The starting design is a 125-residue nanobody with no settled position on its target, a NIPSNAP domain-containing protein from Chloroflexota. All structures and outcomes here are computed rather than measured, and real binding may differ.

Target sequence: MFLIRRSFKIQQGKAREAAEIITQIGRGYESLDQRRPVRVYLSGTTVPGPADTVYMEWTEEALMSAYREGNEAPDWLLDLFGKLEKIQISTEIEFFEMYSGQ

Starting nanobody: QVQLVESGGGSVQAGGSLRLSCAASGSTSSLDLMGWFRQAPGKEREGVAALYVSNGPPYYADSVKGRFTVSLDNAKNTVYLQMNSLKPEDTALYYCAAVRNGDLVGFDKKRIDYWGQGTQVTVSA

Folding the sequences together gives this model.
């Protein structure tokens, strides 16, 4: 079991707007069976942590190839990514092997 | 706006090695996946190798697995392709490619955001 985390550095003051878009993206992935349940996190507003940062996490049983067939996106999902890109500064992805004591 | 510039192509005998480089410049912090495609004469452009810019595992086409290694030097914004045990069928024009939103679109030639101009690799028998 692997945990995948994508972090988004967002323009100042727009983290909640980004979180709403990222949540819609996550629900989109779930509705297309392209990801397991997605969780979205904020920090640096009501809890300690990096300001203007949003995280999206999910789990997978195996890491899929970047060349994988069927990783196609309908226009409505591409539109959500387009909205996010207008307020996103940068993004990173991290991969973790989940430790057996879950 | 990202520019990709390849280098390191050339001619080599079968069994030899080459190292390709692709220097990225401009707004590179938005890049998600980088890698290499190749196009042999009379064939379609095909994926060779790719990696996530931020710390992901590399991916390889089956035909190059175990012979080619893709890597990234973040300090130089440069992706490399180390090609070992070269075969005549590796003869092609090699293109650097980069993608934003790699989770969504993958490393599909139809969805590449930025292409380099290509560097020729020729492997003689």
């Amino acid at each position: 079991m692997f945990l995948i985390r994508r972090s988004f550095k967002i323009q100042q003051g727009k983290a909640r707007e980004a979180a709403e878009i990222i949540t819609q993206i996550g629900r989109g992935y779930e509705s297309l069976d392209q990801r397991r349940p997605v969780r979205v996190y904020l920090s640096g507003t009501t809890v300690p942590g990096p300001a203007d940062t949003v995280y999206m996490e999910w789990t997978e049983e195996a890491l899929m190839s970047a060349y994988r067939e069927g990783n196609e996106a309908p226009d409505w999902l591409l539109d959500l990514f387009g909205k996010l890109e207008k307020i996103q500064i940068s993004t990173e992805i991290e991969f973790f092997e989940m430790y057996s004591g879950q | 706006q990202v520019q990709l510039v390849e280098s390191g192509g050339g001619s080599v005998q079968a069994g030899g090695s080459l190292r390709l480089s692709c220097a990225a410049s401009g707004s590179t912090s938005s890049l998600d996946l980088m890698g290499w495609f190749r196009q042999a004469p009379g064939k379609e452009r095909e994926g060779v190798a790719a990696l996530y810019v931020s710390n992901g595992p590399p991916y390889y086409a089956d035909s190059v697995k175990g012979r080619f290694t893709v890597s990234l030097d973040n300090a130089k914004n440069t992706v490399y392709l180390q090609m070992n045990s070269l075969k005549p069928e590796d003869t092609a024009l090699y293109y650097c490619a980069a993608v934003r939103n790699g989770d969504l679109v993958g490393f599909d030639k139809k969805r590449i955001d930025y292409w380099g101009q290509g560097t020729q690799v020729t492997v003689s028998a």

Residues are numbered sequentially along each chain, not by an antibody scheme. Each mutant is built from and compared with the current lead, initially the starting design. Changes lie in the nanobody's binding loops, CDR1, CDR2 and CDR3.

## Mutant 1: added hydrophobicity

Ala50→Phe and Tyr52→Trp add aromatic bulk to CDR2, while Asp103→Leu removes a charge from CDR3. The original residues have no assignable contacts. Computed binding goes down, and the starting design stays. The mutant also lacks a reliable placement, so contacts cannot explain the decline.

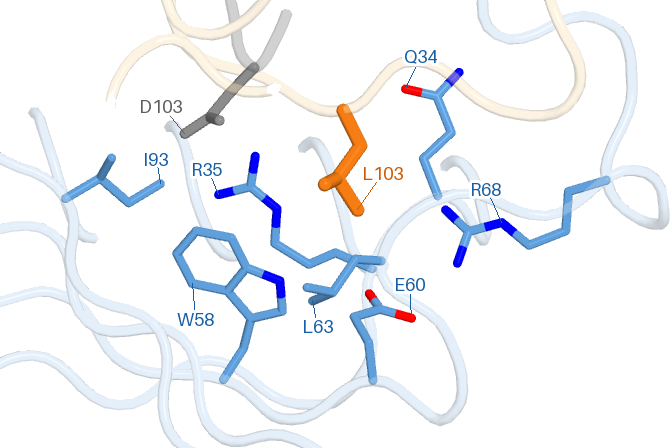
Asp103→Leu with target Arg35, Trp58 and Glu60, showing the old side chain in gray, the new in orange and target residues in blue. The close-ups each come from a single predicted structure, whose polar contacts are dashed; a bond that most other predictions lack is treated as absent in the text.

## Mutant 2: proline and glycine

Pro57→Val in CDR2 and Gly102→Phe in CDR3 replace a rigid residue and a flexible one, neither with a known partner. The pair is predicted to be tolerated, without gain. The nanobody's position remains uncertain, and neither change is kept.

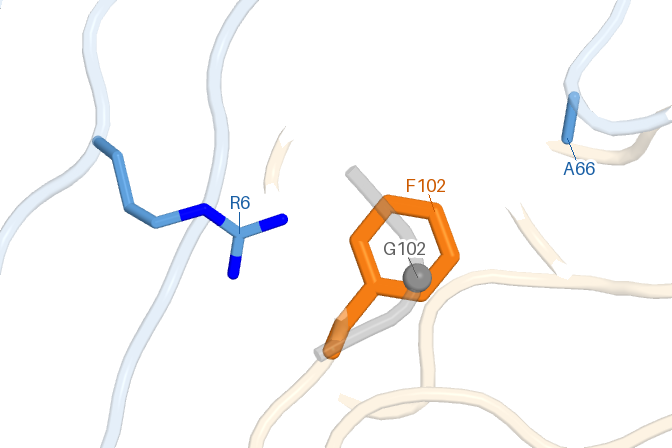
Gly102→Phe with target Arg6 and Ala66.

## Mutant 3: charge and rigidity

Tyr59→Asp puts an acid in CDR2 and Gly106→Pro restricts the CDR3 backbone, again at sites without defined contacts. Predicted affinity is essentially unchanged. No clear binding arrangement emerges, and the starting design remains the current lead.

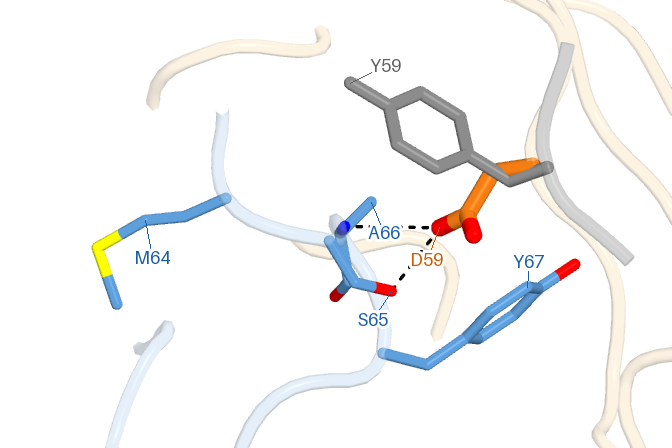
Tyr59→Asp with target Met64, Ser65, Ala66 and Tyr67.

## Mutant 4: positions 28 and 113

Thr28→Ile makes CDR1 more hydrophobic, and Asp113→Asn neutralizes an acid in CDR3. Neither old residue has an established partner. The modelled interaction gets stronger, and this mutant becomes the current lead.

The nanobody now takes a defined position. Its Ile28 makes no consistent contact, while Asn113 grazes target Glu85. Removing a negative charge near that glutamate may relieve repulsion, although the changes are not tested separately.

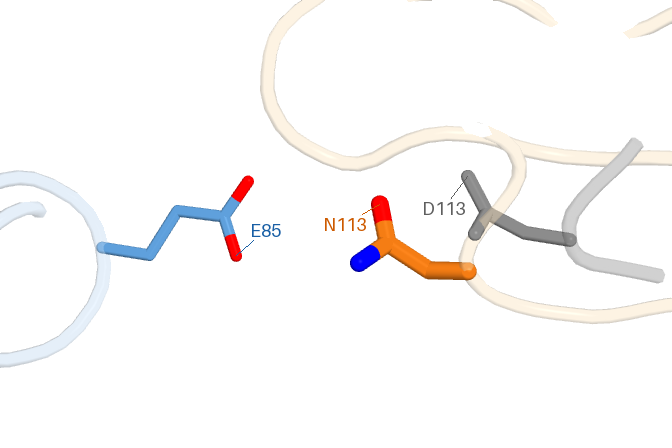
Asp113→Asn with target Glu85.

## Mutant 5: positions 32, 101 and 107

Asp32→Arg in CDR1 comes with Asn101→Gly and Phe107→Tyr in CDR3. In the current lead, Asp32 forms a salt bridge with target Arg6 and rests against target Thr91. Asn101 lies against target Phe81 and hydrogen-bonds to target Gln88. Phe107 contacts target Tyr67 and shares a backbone hydrogen bond with target Ala66.

The combination is predicted to be severely damaging and is dropped. The complex loses its defined arrangement. An arginine facing target Arg6 would plausibly turn attraction into repulsion, though losing the Asn101 side chain may also matter.

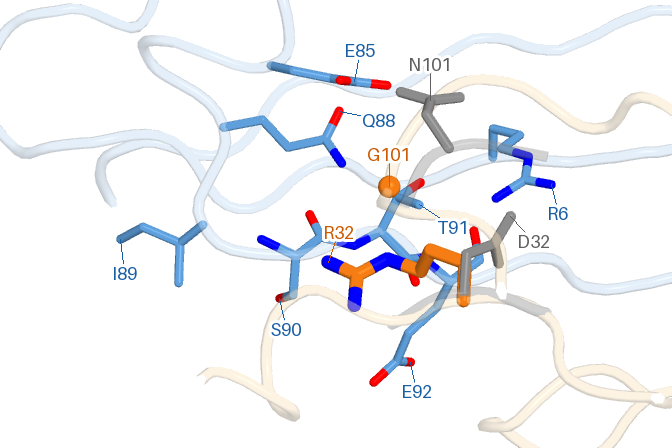
Asn101→Gly and Asp32→Arg, overlaid on the earlier design's pose, with target Arg6, Gln88 and Thr91.

## Mutant 6: positions 52, 54 and 110

Tyr52→Met and Ser54→Arg alter CDR2, and Lys110→Arg alters CDR3. Tyr52 sits against Ile93 and Phe95 on a target strand, where Ser54 contacts target Glu92 and hydrogen-bonds to the backbone of target Ile93. Lys110 only brushes target Glu72, Ala73, Asp75 and Leu78.

Predicted affinity decreases sharply, and the current lead stands. The mutant cannot be placed reliably. The strand may suit a flat ring and a small polar neighbour better than long, flexible chains, but no single change can be blamed.

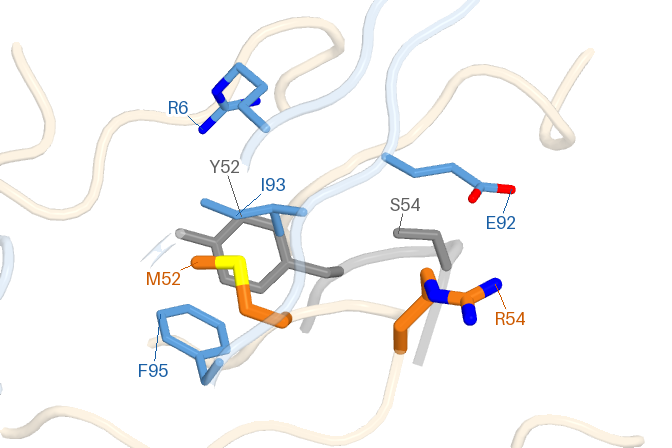
Ser54→Arg and Tyr52→Met with target Arg6, Glu92, Ile93 and Phe95.

## Mutant 7: ring to amide

Tyr59→Gln replaces a CDR2 ring that rests on target Ala66. This single change is predicted to be advantageous and is carried forward.

Gln59 touches that alanine only lightly. Elsewhere, the backbone of nanobody Ala49 loses a hydrogen bond to target Tyr67, and nanobody Leu104 leaves target Arg35. These losses do not explain the gain; perhaps a slimmer, flexible side chain fits more easily beside this target loop.

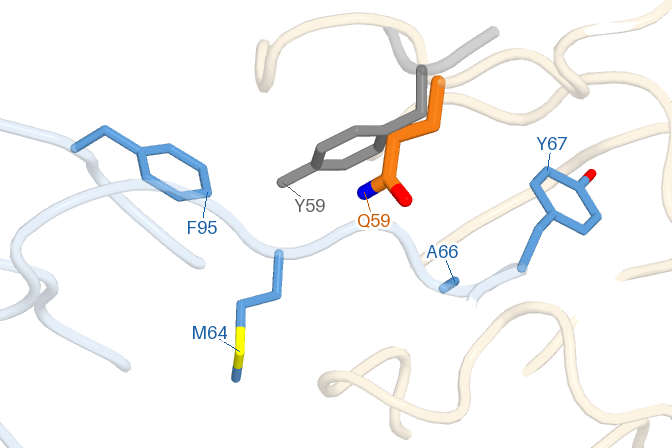
Tyr59→Gln with target Met64, Ala66, Tyr67 and Phe95.

## Mutant 8: position 102 alone

Gly102→Phe adds a ring where CDR3 just reaches target Arg6. Computed binding goes down steeply, and the change is discarded. No dependable arrangement remains, suggesting that this version of the loop cannot accommodate the bulk or needs glycine's flexibility.

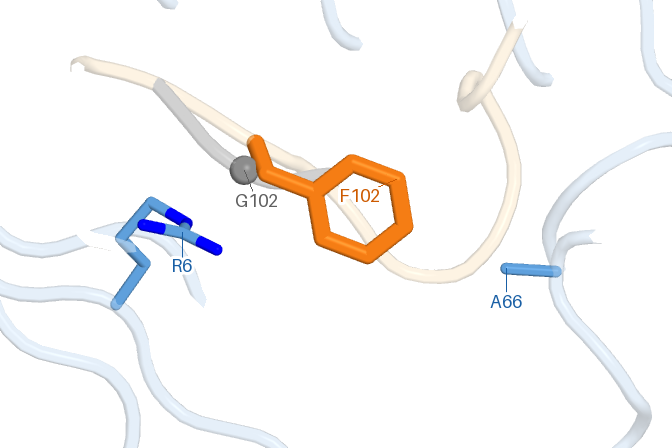
Gly102→Phe with target Arg6 and Ala66.

## Mutant 9: a change in each loop

The changes are Leu33→Ala in CDR1, Pro57→Val in CDR2 and Gly106→Arg in CDR3. Pro57 leans on target Phe95, while Leu33 and Gly106 have no persistent target contact. Predicted affinity increases, and all three changes enter the current lead.

Ala33 still has no steady partner, and Val57 keeps the contact with target Phe95. Arg106 lies along target Ala66 and Tyr67 and hydrogen-bonds to the backbone of target Arg68 and Asn71. Arginine suits such a loop, offering a long stem for packing and donors for exposed carbonyls. It is a likely contributor, though its effect is not isolated.

Other nanobody residues adjust. Asn55 takes over from Ser54 in bonding to the backbone of target Ile93, and Arg100 gains a salt bridge with target Glu85. Asn101 trades hydrogen bonds to target Glu85 and Gln88 for contact with target Thr91.

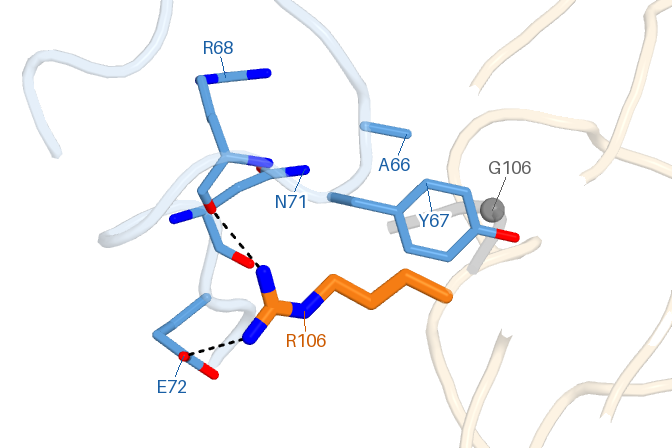
Gly106→Arg with target Ala66, Tyr67, Arg68 and Asn71.

## Mutant 10: positions 99, 102 and 112

Val99→Thr, Gly102→Phe and Ile112→Val all fall in CDR3. Gly102 skims target Arg6, and the other two have no regular partner. The modelled interaction is about as strong as before, so the current lead is retained.

Phe102 settles against target Ala66, while Thr99 and Val112 remain unengaged. Nanobody Asn101 reverses its earlier trade, Arg100 keeps touching target Glu85 without the salt bridge, and Leu104 leaves target Phe81. Gains and losses may cancel.

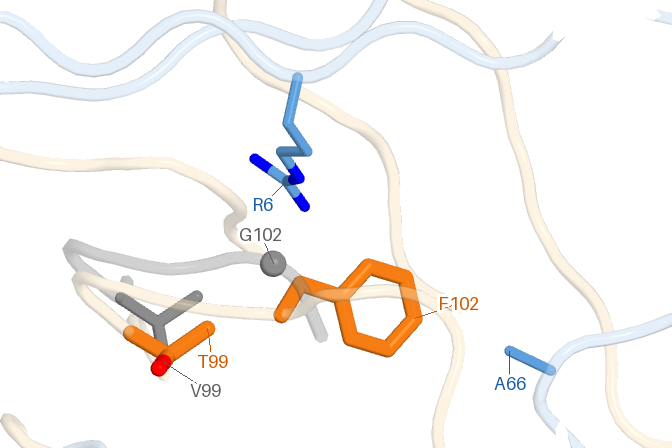
Gly102→Phe and Val99→Thr with target Arg6 and Ala66.

## Mutant 11: position 99 alone

Val99→Thr swaps a methyl for a hydroxyl at a CDR3 site with no stable target contact. Computed binding holds level, and the change is not adopted. Thr99 likewise finds no partner. Nanobody Arg111 gains contact with target Phe81, perhaps offsetting the loss of the Arg100 salt bridge and of Asn101's contact with target Thr91.

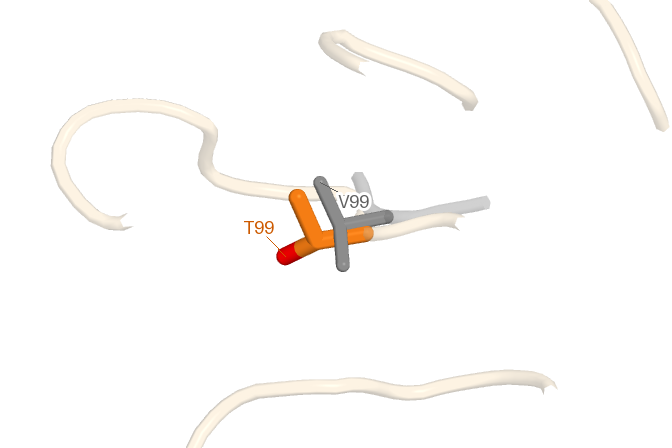
Val99→Thr, with no target residue near enough to draw.

## Mutant 12: positions 102 and 112

Gly102→Phe and Ile112→Val replace the glycine that grazes target Arg6 and an isoleucine without steady contacts. The mutant is neither superior nor inferior by the score, and the current lead stays.

Phe102 again meets target Ala66, while nanobody Arg100 and Asn101 lose the same contacts as in mutant 11. The phenylalanine predicted to be so damaging in mutant 8 is tolerated here, possibly because the changes from mutant 9, or Val112, help the loop accommodate it.

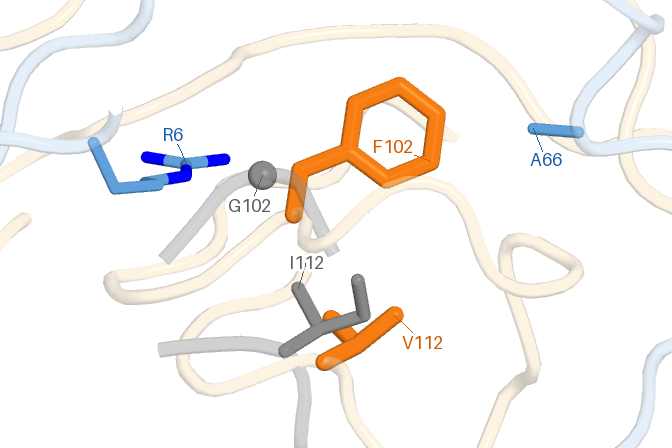
Gly102→Phe and Ile112→Val with target Arg6 and Ala66.

## Mutant 13: positions 32, 105 and 111

Asp32→Ser replaces the CDR1 partner of target Arg6, alongside Val105→Ile and Arg111→Ile in CDR3. Val105 lightly touches target Tyr67. Arg111 lies against Leu78 in a target helix, hydrogen-bonds to its backbone and forms a salt bridge with target Asp79.

The modelled interaction gets much weaker, and the mutant is set aside. Ser32 only brushes target Arg6 and Thr91, and Ile111 keeps just the nonpolar contact with target Leu78. The backbone of Ile105 gains a hydrogen bond to target Asn71, but the lost charge pairing probably outweighs it.

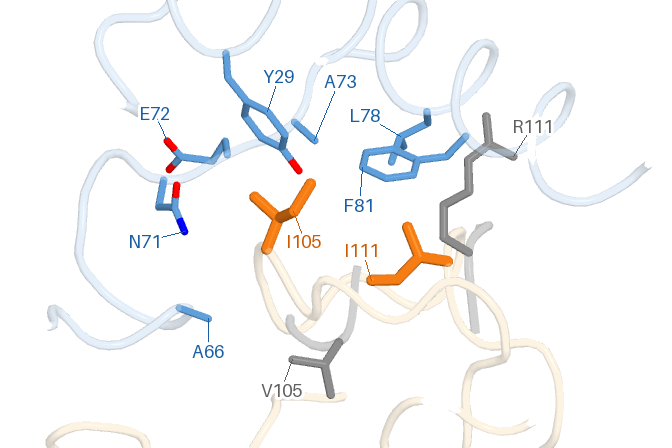
Val105→Ile and Arg111→Ile, with the old binder overlaid on the new pose, beside target Asn71, Leu78 and Phe81.

## Mutant 14: positions 32, 101 and 102

Asp32→Gly in CDR1 joins Asn101→Ile and Gly102→Tyr in CDR3. Beforehand, Asp32 pairs with target Arg6, Gly102 grazes that arginine, and Asn101 contacts target Phe81 and Thr91. The result is far inferior by the score, and nothing is kept.

Ile101 nestles against target Phe81, Leu84 and Glu85, and the Tyr102 backbone hydrogen-bonds to target Arg6. Gly32, however, retains only a faint contact with target Thr91, and nanobody Arg100 loses its salt bridge. The added hydrophobic contact seems a poor substitute for paired charges.

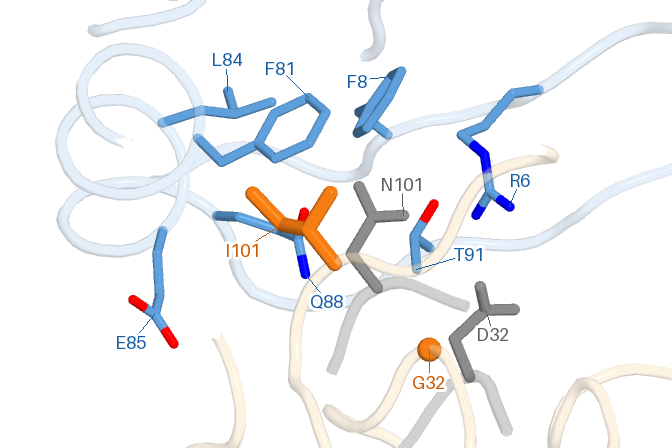
Asn101→Ile and Asp32→Gly with target Arg6, Phe81, Leu84, Glu85 and Thr91.

## Mutant 15: two threonines

Asp32→Thr replaces the CDR1 acid that engages target Arg6, and Leu104→Thr shortens a CDR3 side chain resting on target Phe81. Computed binding goes down heavily, leaving the current lead in place. The mutant has no well-defined position. Threonine presumably supplies neither aspartate's charge nor leucine's nonpolar reach, and either loss could be responsible.

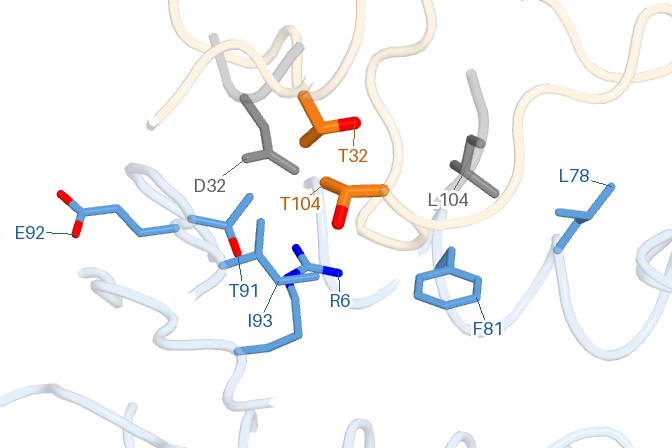
Asp32→Thr and Leu104→Thr with target Arg6, Phe81 and Thr91.

## Mutant 16: positions 57 and 102

Val57→Thr makes the CDR2 contact with target Phe95 more polar, and Gly102→Arg adds a positive charge where CDR3 skims target Arg6. Predicted affinity decreases greatly, and both changes are rejected.

Thr57 still meets target Phe95, while Arg102 only glances off target Arg6 and Ala66. Salt bridges from nanobody Asp103 to target Arg6 and from nanobody Arg100 to target Glu85 disappear, as does Leu104's contact with target Phe81. The new arginine may upset the local charge pairing, although the threonine could contribute.

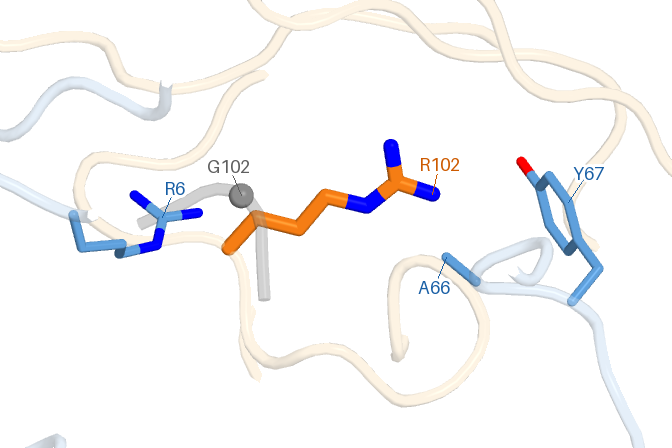
Gly102→Arg with target Arg6, Ala66 and Tyr67.

## The resulting design

Mutant 9 is the best design overall, with predicted binding far stronger than at the start and a confidently modelled interface. It carries Thr28→Ile, Leu33→Ala, Pro57→Val, Tyr59→Gln, Gly106→Arg and Asp113→Asn.

Final nanobody: QVQLVESGGGSVQAGGSLRLSCAASGSISSLDAMGWFRQAPGKEREGVAALYVSNGVPQYADSVKGRFTVSLDNAKNTVYLQMNSLKPEDTALYYCAAVRNGDLVRFDKKRINYWGQGTQVTVSA

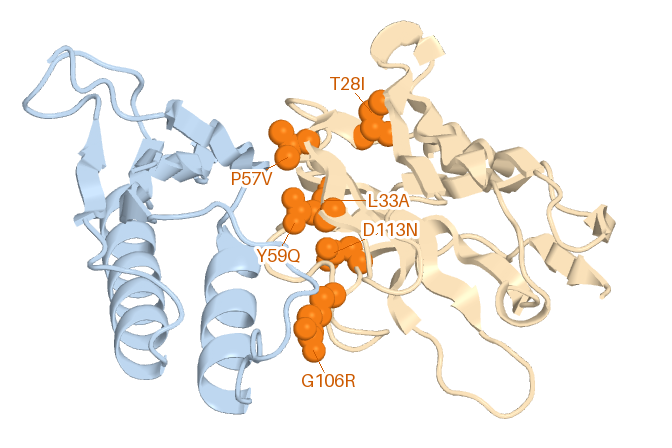
The whole final complex, with the target in pale blue, the binder in pale orange and side chains that differ from the start as orange spheres.

## What this target wants from a binder

The predictions favor charges matched to each patch of the target. Nanobody Asp32 and Asp103 pair with target Arg6, and Asp103 also engages target Arg35 and Tyr29. The target's helical acids Asp75, Asp79 and Glu85 are met by nanobody Lys110, Arg111 and Arg100, respectively, with neutral Asn113 also hydrogen-bonding to that glutamate.

They also favor nonpolar cover for hydrophobic patches: nanobody Tyr52 on target Ile93 and Phe95, Val57 on the same phenylalanine, and Leu104 on target Phe81. Exposed target backbone suits hydrogen-bonding side chains, with nanobody Asn55 at the strand and Gln59 and Arg106 along the target loop from Ala66 to Asn71.

The clearest thing to avoid is losing nanobody Asp32: every mutant replacing it has much weaker predicted binding, although each carries other changes. Positive charge near target Arg6 and loss of nanobody Arg111 also look unfavorable, with the same caveat. Nanobody positions 99 and 112 tolerate the conservative changes tried. At position 102 the predictions make glycine the safest choice, since larger residues bring no gain and their cost appears to depend on the surrounding sequence.